The target is the tRNA threonylcarbamoyladenosine biosynthesis protein TsaE, from the Bacteroidota/Chlorobiota group.

Target sequence: MDTLRTHSETETIQAGRQFALQLKPGDIVACYGELGSGKTRFIKGICEALGVREHVASPTFTIMNVYSAGSTPVYHFDLYRIASYSELDELGFEEYALDDGICLIEWAEKADEVLPRERYEVRFQLGASEQERELSISRLYGVAA

Starting minibinder sequence: SERERRRALRDRLVALVEEEARAQGLSRAEIAQAKFNLGQMFVALRDGDEEQYRQPRDPANPRLREIAEEALRQL

All structures here are computed, and every statement about binding rests on a prediction for the modelled interface, not on a measurement.

Round 1 puts alanine in place of Glu19 in the binder's first helix. On this prediction, the edit would make binding essentially no different. Neither side chain has a stable contact with the target, so the lost charge has no evident role at the interface. The starting design remains the template.

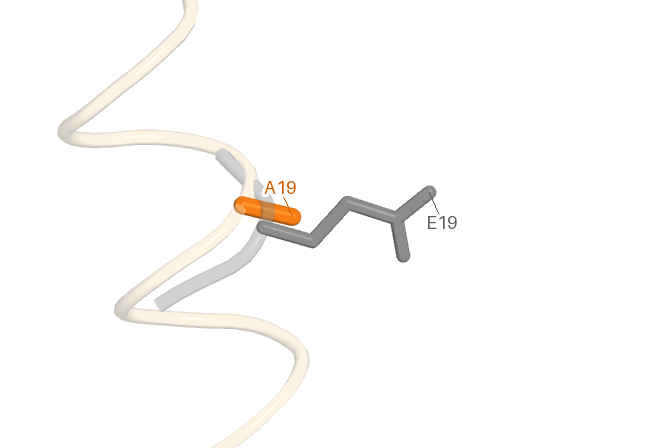
Alanine in place of Glu19, with no target residue near enough to draw; close-ups show the old side chain in gray, the new one in orange and target residues in blue. Only one of the repeated predictions is pictured each time, with dashes for its possible hydrogen bonds; only those that persist from model to model count as bonds in the text.

Round 2 combines lysine in place of Arg10, tyrosine in place of Arg28, glutamate in place of Ala32 and tryptophan in place of Gly39. The expectation is that these edits greatly weaken binding. In the template, Arg10 hydrogen-bonds to the backbone of target Glu90, Arg28 forms salt bridges with target Asp99 and Asp100, Ala32 rests against target Val66 and Tyr75, and Gly39 grazes target Glu90 and Leu91. The variant cannot be placed reliably on the target. Lost charge pairing and crowding by tryptophan are plausible causes, but no edit is isolated.

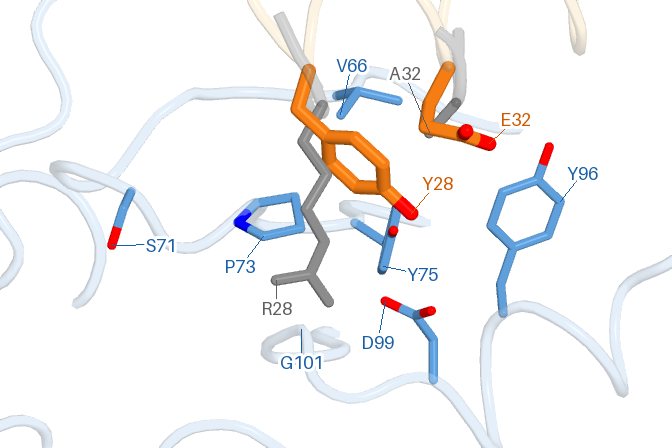
Tyrosine in place of Arg28 and glutamate in place of Ala32, with target Val66, Pro73, Tyr75, Tyr96 and Asp99.

Round 3 puts glutamine in place of Arg63 in the binder's fourth helix. In terms of predicted binding, this is neither a gain nor a loss relative to the template. Neither residue engages the target, and this positive charge appears dispensable.

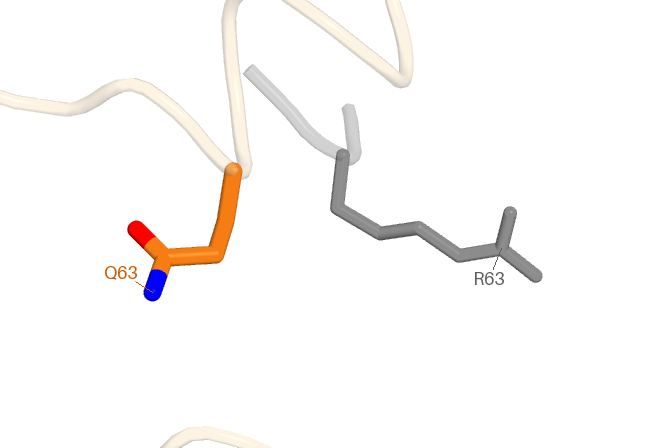
Glutamine in place of Arg63, with no target residue close enough to show.

Round 4 puts alanine in place of Arg28 in the binder's second helix. For this variant, the predicted affinity declines. The arginine lies against target Pro73 and pairs with target Asp99 and Asp100, whereas alanine keeps none of these contacts. Because the edit stands alone, it suggests that this acidic patch rewards a long, positively charged side chain. The template keeps Arg28.

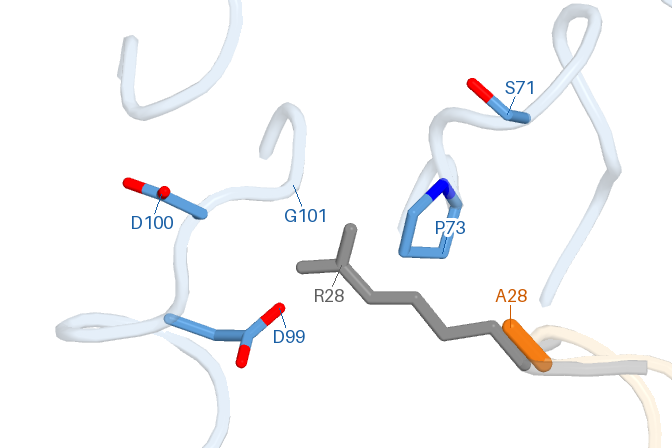
Alanine in place of Arg28, with target Pro73, Asp99 and Asp100.

Round 5 introduces glutamate in place of Arg28, leucine in place of Ala32, isoleucine in place of Lys35 and tyrosine in place of Phe36, all in the second helix. On this prediction, binding would be much weaker, and no dependable complex emerges. The edits reverse the charge facing target Asp99 and Asp100, add bulk beside target Val66, and remove the salt bridge from Lys35 to target Glu95. They also add a hydroxyl to the ring that sits among target Ile63, Met64, Phe77, Leu91 and Tyr96. Any of these changes could contribute.

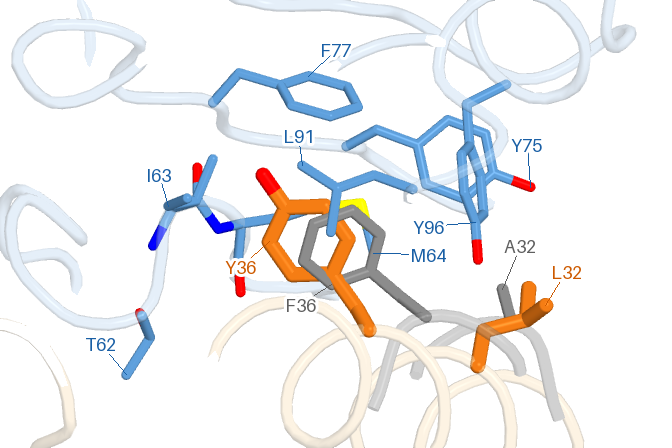
Tyrosine in place of Phe36 and leucine in place of Ala32, with target Ile63, Met64, Tyr75, Phe77, Leu91 and Tyr96.

Round 6 puts glutamate in place of Gln40 in the second helix. The edit is expected to leave binding about the same. Glutamine hydrogen-bonds to the backbone of target Thr62 and lies against both that residue and target Leu91. Glutamate, of similar shape but without the amide donor, retains only the Leu91 contact. The hydrogen bond therefore seems to contribute little, and the template is unchanged.

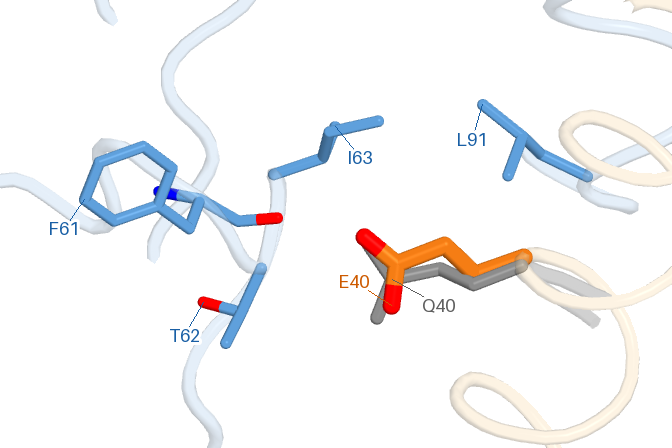
Glutamate in place of Gln40, with target Phe61, Thr62, Ile63 and Leu91.

Round 7 combines glutamine in place of Arg28, glutamine in place of Ala29, arginine in place of Lys35 and glutamate in place of Phe36. In terms of predicted binding, this is a large step backward from the template, with no trustworthy bound arrangement. Position 35 keeps a charge suited to target Glu95, but position 28 loses its own, and position 29 grows beside target Val66 and Ser68. Position 36 offers a carboxylate to a hydrophobic patch, which is probably costly, although its share cannot be separated from the rest.

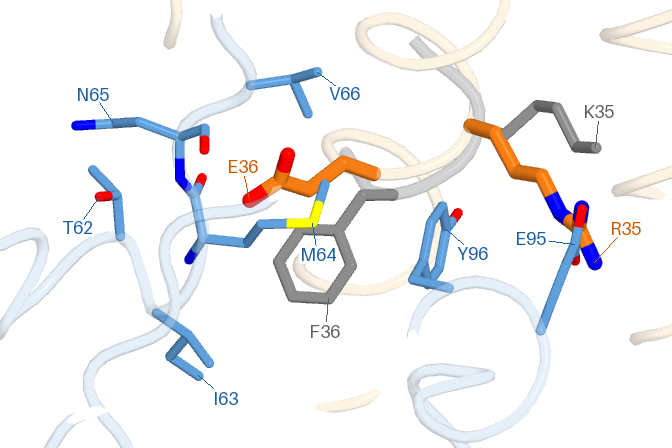
Glutamate in place of Phe36 and arginine in place of Lys35, overlaid on the template's pose, with target Ile63, Met64, Glu95 and Tyr96.

Round 8 introduces glycine in place of Ser1, glutamine in place of Arg63, alanine in place of Glu70 and alanine in place of Leu75. For this variant, the predicted affinity holds steady. These positions, at the binder's two ends and in its fourth helix, have no lasting contact with the target before or after. The edits are not carried forward.

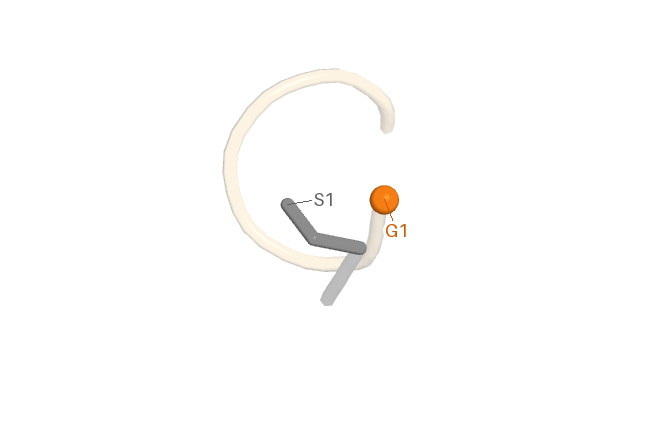
Glycine in place of Ser1, with no target residue within drawing range.

Round 9 puts glutamine in place of Phe36. On this prediction, the edit would make binding far weaker. The phenyl ring nestles among target Ile63, Met64, Phe77, Leu91 and Tyr96, while the residue's backbone hydrogen-bonds to that tyrosine. With glutamine, the binder has no reliable placement. A flexible, polar amide presumably cannot replace the broad nonpolar surface of the ring. This single edit marks Phe36 as a likely anchor, and the template retains it.

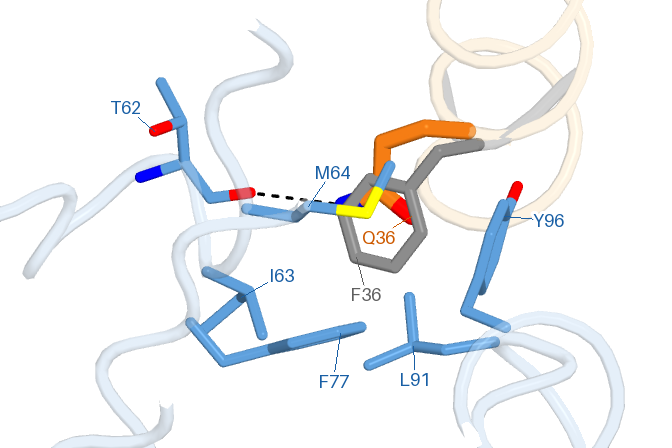
Glutamine in place of Phe36, with target Ile63, Met64, Phe77, Leu91 and Tyr96.

Round 10 puts valine in place of Ala29 in the second helix. The expectation is that binding stays essentially unchanged. Valine meets the same strand residues as alanine, target Val66 and Ser68, so there seems to be room for a little more bulk. New hydrogen bonds appear from the backbone of binder Ala32 to target Tyr96 and from binder Arg46 to target Ser86, without a predicted benefit. The starting design is still the template.

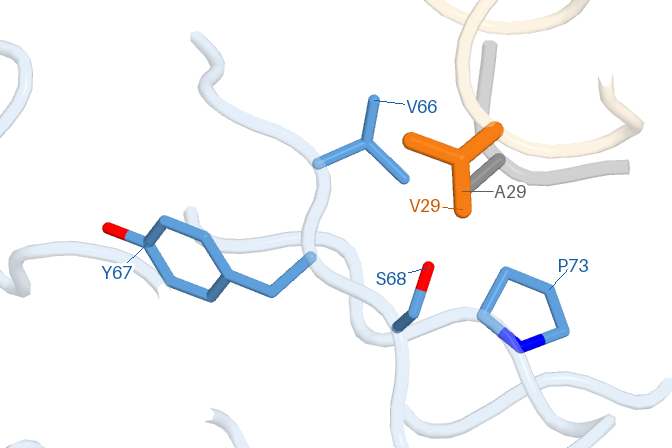
Valine in place of Ala29, with target Val66, Tyr67, Ser68 and Pro73.

Round 11 puts asparagine in place of Asp47 in the second helix. In terms of predicted binding, this is a large improvement over the template. The contacts do not explain it: neither residue holds a steady contact with the target, and binder Gln40 loses its hydrogen bond to the backbone of target Thr62. One possibility is that removing a negative charge eases repulsion from the acidic target helix bearing Asp89 and Glu90. This variant becomes the template.

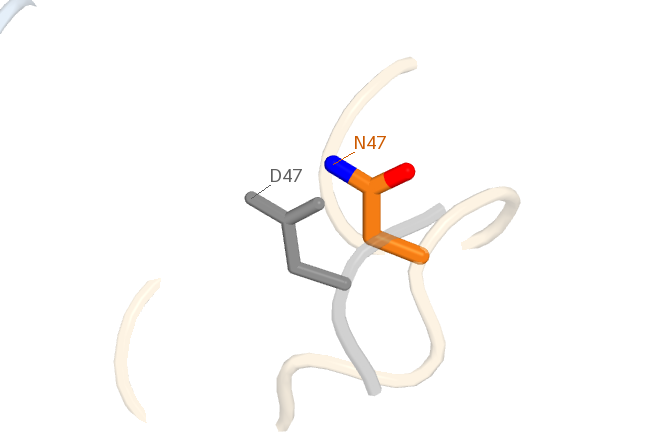
Asparagine in place of Asp47, with no target residue near enough to draw.

Round 12 combines glutamate in place of Leu9, leucine in place of Asp11, glutamate in place of Ala32 and serine in place of Gly39. For this variant, the predicted affinity improves. Position 9 stays clear of the target. Leu11 brushes target Glu95, where the aspartate made no contact, and Ser39 only skims target Leu91, as glycine did. Glu32 reaches target Tyr75 as well as Val66, the only partner of alanine in the current template.

Meanwhile, binder Arg7 loses its salt bridge to target Asp89, and binder Phe36 no longer touches target Phe77 or Leu91. Wider packing at position 32 or less negative charge near target Glu95 may help, but no single edit can be credited. Glu32 also appears in round 2, so it is evidently tolerable in at least some combinations. All four edits join Asn47 in the new template.

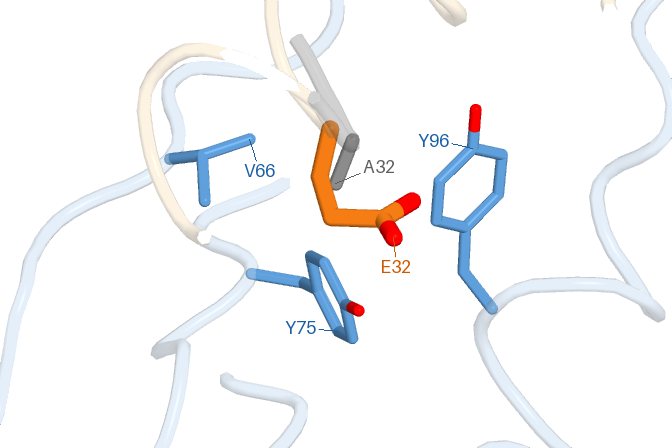
Glutamate in place of Ala32, with target Val66, Tyr75 and Tyr96.

Round 13 puts serine in place of Pro59 in a binder loop. On this prediction, binding would be about the same. Neither residue has a persistent target contact, and any added loop flexibility has no apparent effect. The template keeps proline.

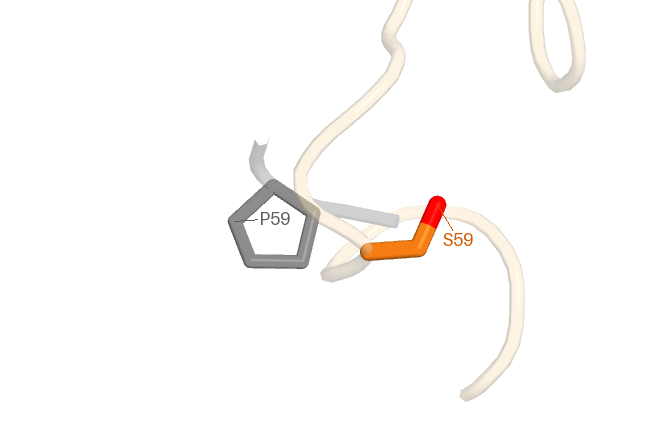
Serine in place of Pro59, with no target residue close enough to show.

Round 14 introduces methionine in place of Ala29, aspartate in place of Glu32, tyrosine in place of Phe36 and aspartate in place of Gln55. These edits are expected to weaken binding sharply, and the binder's position becomes uncertain. In the template, Ala29 abuts target Ser68, Glu32 lies across target Val66 and Tyr75, Phe36 meets target Ile63, Met64 and Tyr96, and the loop residue Gln55 leans on target Phe61. The shorter aspartates may give up packing, while methionine and tyrosine may crowd their sites. The individual effects are unresolved.

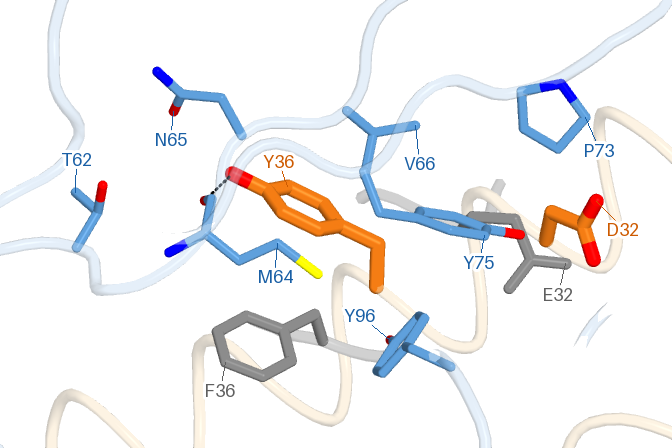
Tyrosine in place of Phe36 and aspartate in place of Glu32, with target Met64, Val66, Tyr75 and Tyr96.

Round 15 puts alanine in place of Leu11 in the first helix. In terms of predicted binding, it neither gains nor loses ground against the template. The marginal contact with target Glu95 disappears, while binder Arg7 regains its salt bridge to target Asp89 and binder Gln40 touches target Thr62. Leucine's bulk thus seems unnecessary, though the effect of removing the original aspartate remains untested on its own. The template retains Leu11.

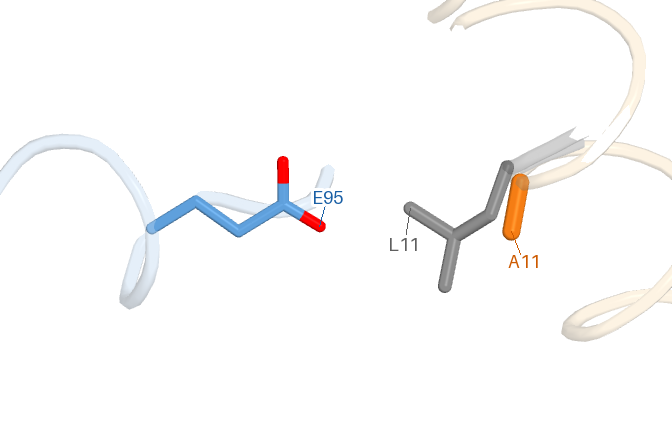
Alanine in place of Leu11, with target Glu95.

Round 16 combines lysine in place of Arg10, isoleucine in place of Leu11, threonine in place of Phe36 and leucine in place of Asn47. For this variant, the predicted affinity falls steeply, and no credible docked structure results. In the template, Arg10 both hydrogen-bonds to the backbone of target Glu90 and pairs with target Glu95, a double role that lysine may not reproduce. Leu11 and Asn47 sit at the fringe, just touching target Glu95 and Glu90 respectively. Given round 9, replacing the ring at position 36 with a small polar side chain is the leading suspect, though it is not isolated here.

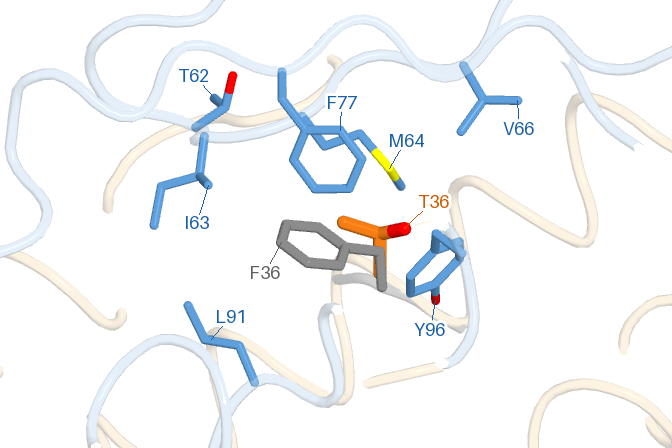
Threonine in place of Phe36, overlaid on the template's pose, with target Ile63, Met64, Phe77, Leu91 and Tyr96.

Round 17 introduces lysine in place of Arg3, leucine in place of Ala29, tyrosine in place of Phe36 and aspartate in place of Gln40. On this prediction, binding would be much weaker, again without a well-defined complex. The template's Arg3 hydrogen-bonds to target Ser86 and pairs with target Asp89 and Glu90, a network that lysine may struggle to span. Leucine adds bulk at target Ser68, and aspartate may fall short of target Leu91. Every variant with tyrosine at position 36 fares badly, which hints that the hydroxyl fits poorly, but each also carries other edits.

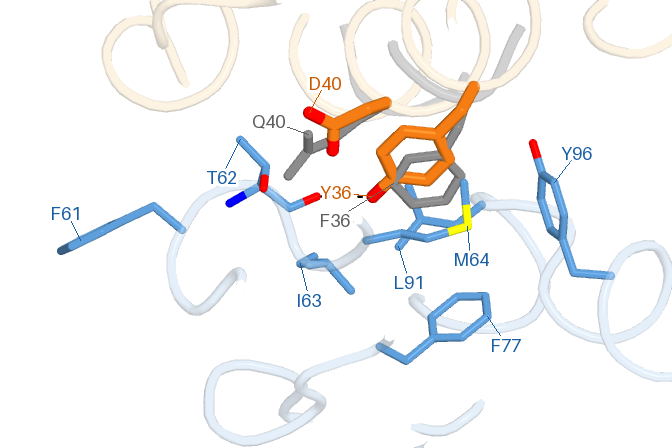
Tyrosine in place of Phe36 and aspartate in place of Gln40, with target Thr62, Ile63, Met64, Phe77, Leu91 and Tyr96.

The best design overall is the template from round 12, which differs from the start by carrying Glu9, Leu11, Glu32, Ser39 and Asn47. Its interface is modelled with confidence, and it is predicted to bind far better than the starting design.

Final sequence: SERERRRAERLRLVALVEEEARAQGLSRAEIEQAKFNLSQMFVALRNGDEEQYRQPRDPANPRLREIAEEALRQL

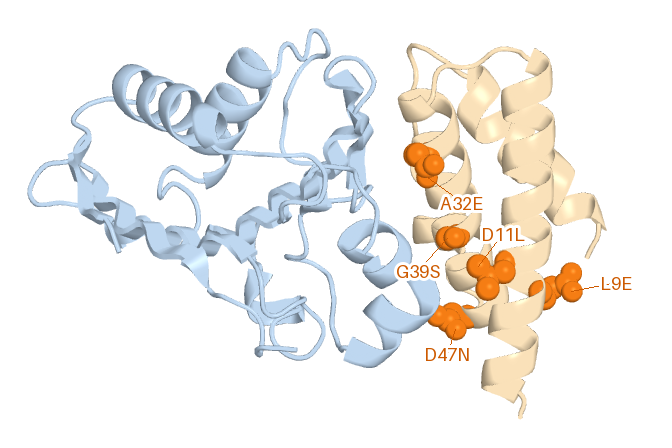
The whole final complex, with the target in pale blue, the binder in pale orange and the side chains that differ from the start as orange spheres.

The predictions favor a binder whose second helix presents a nonpolar ring to the target's hydrophobic patch, with arginines meeting the acidic residues on either side. Binder Phe36, against target Ile63, Met64 and Tyr96, and binder Arg28, paired with target Asp99 and Asp100, have the most direct support from single edits. Binder Arg3 and Arg10 engage target Asp89, Glu90 and Glu95, and binder Gln33 hydrogen-bonds to the backbone of target Met64 and Val66, although none of these is tested alone.

Around this core, the predictions accept alanine or valine at binder position 29, alanine or glutamate at 32, and glutamine or glutamate at 40. Binder Val43 adds packing against target Glu90 and Leu91, and binder Gln55 against target Phe61. Neutral asparagine is strongly favored over aspartate at position 47, even with little direct contact, while the edits tried at the chain ends and positions 19, 59, 63 and 70 offer no predicted gain. The changes to avoid are polar replacements for Phe36, probably including tyrosine, loss of the long positive side chain at position 28, and a return to aspartate at position 47.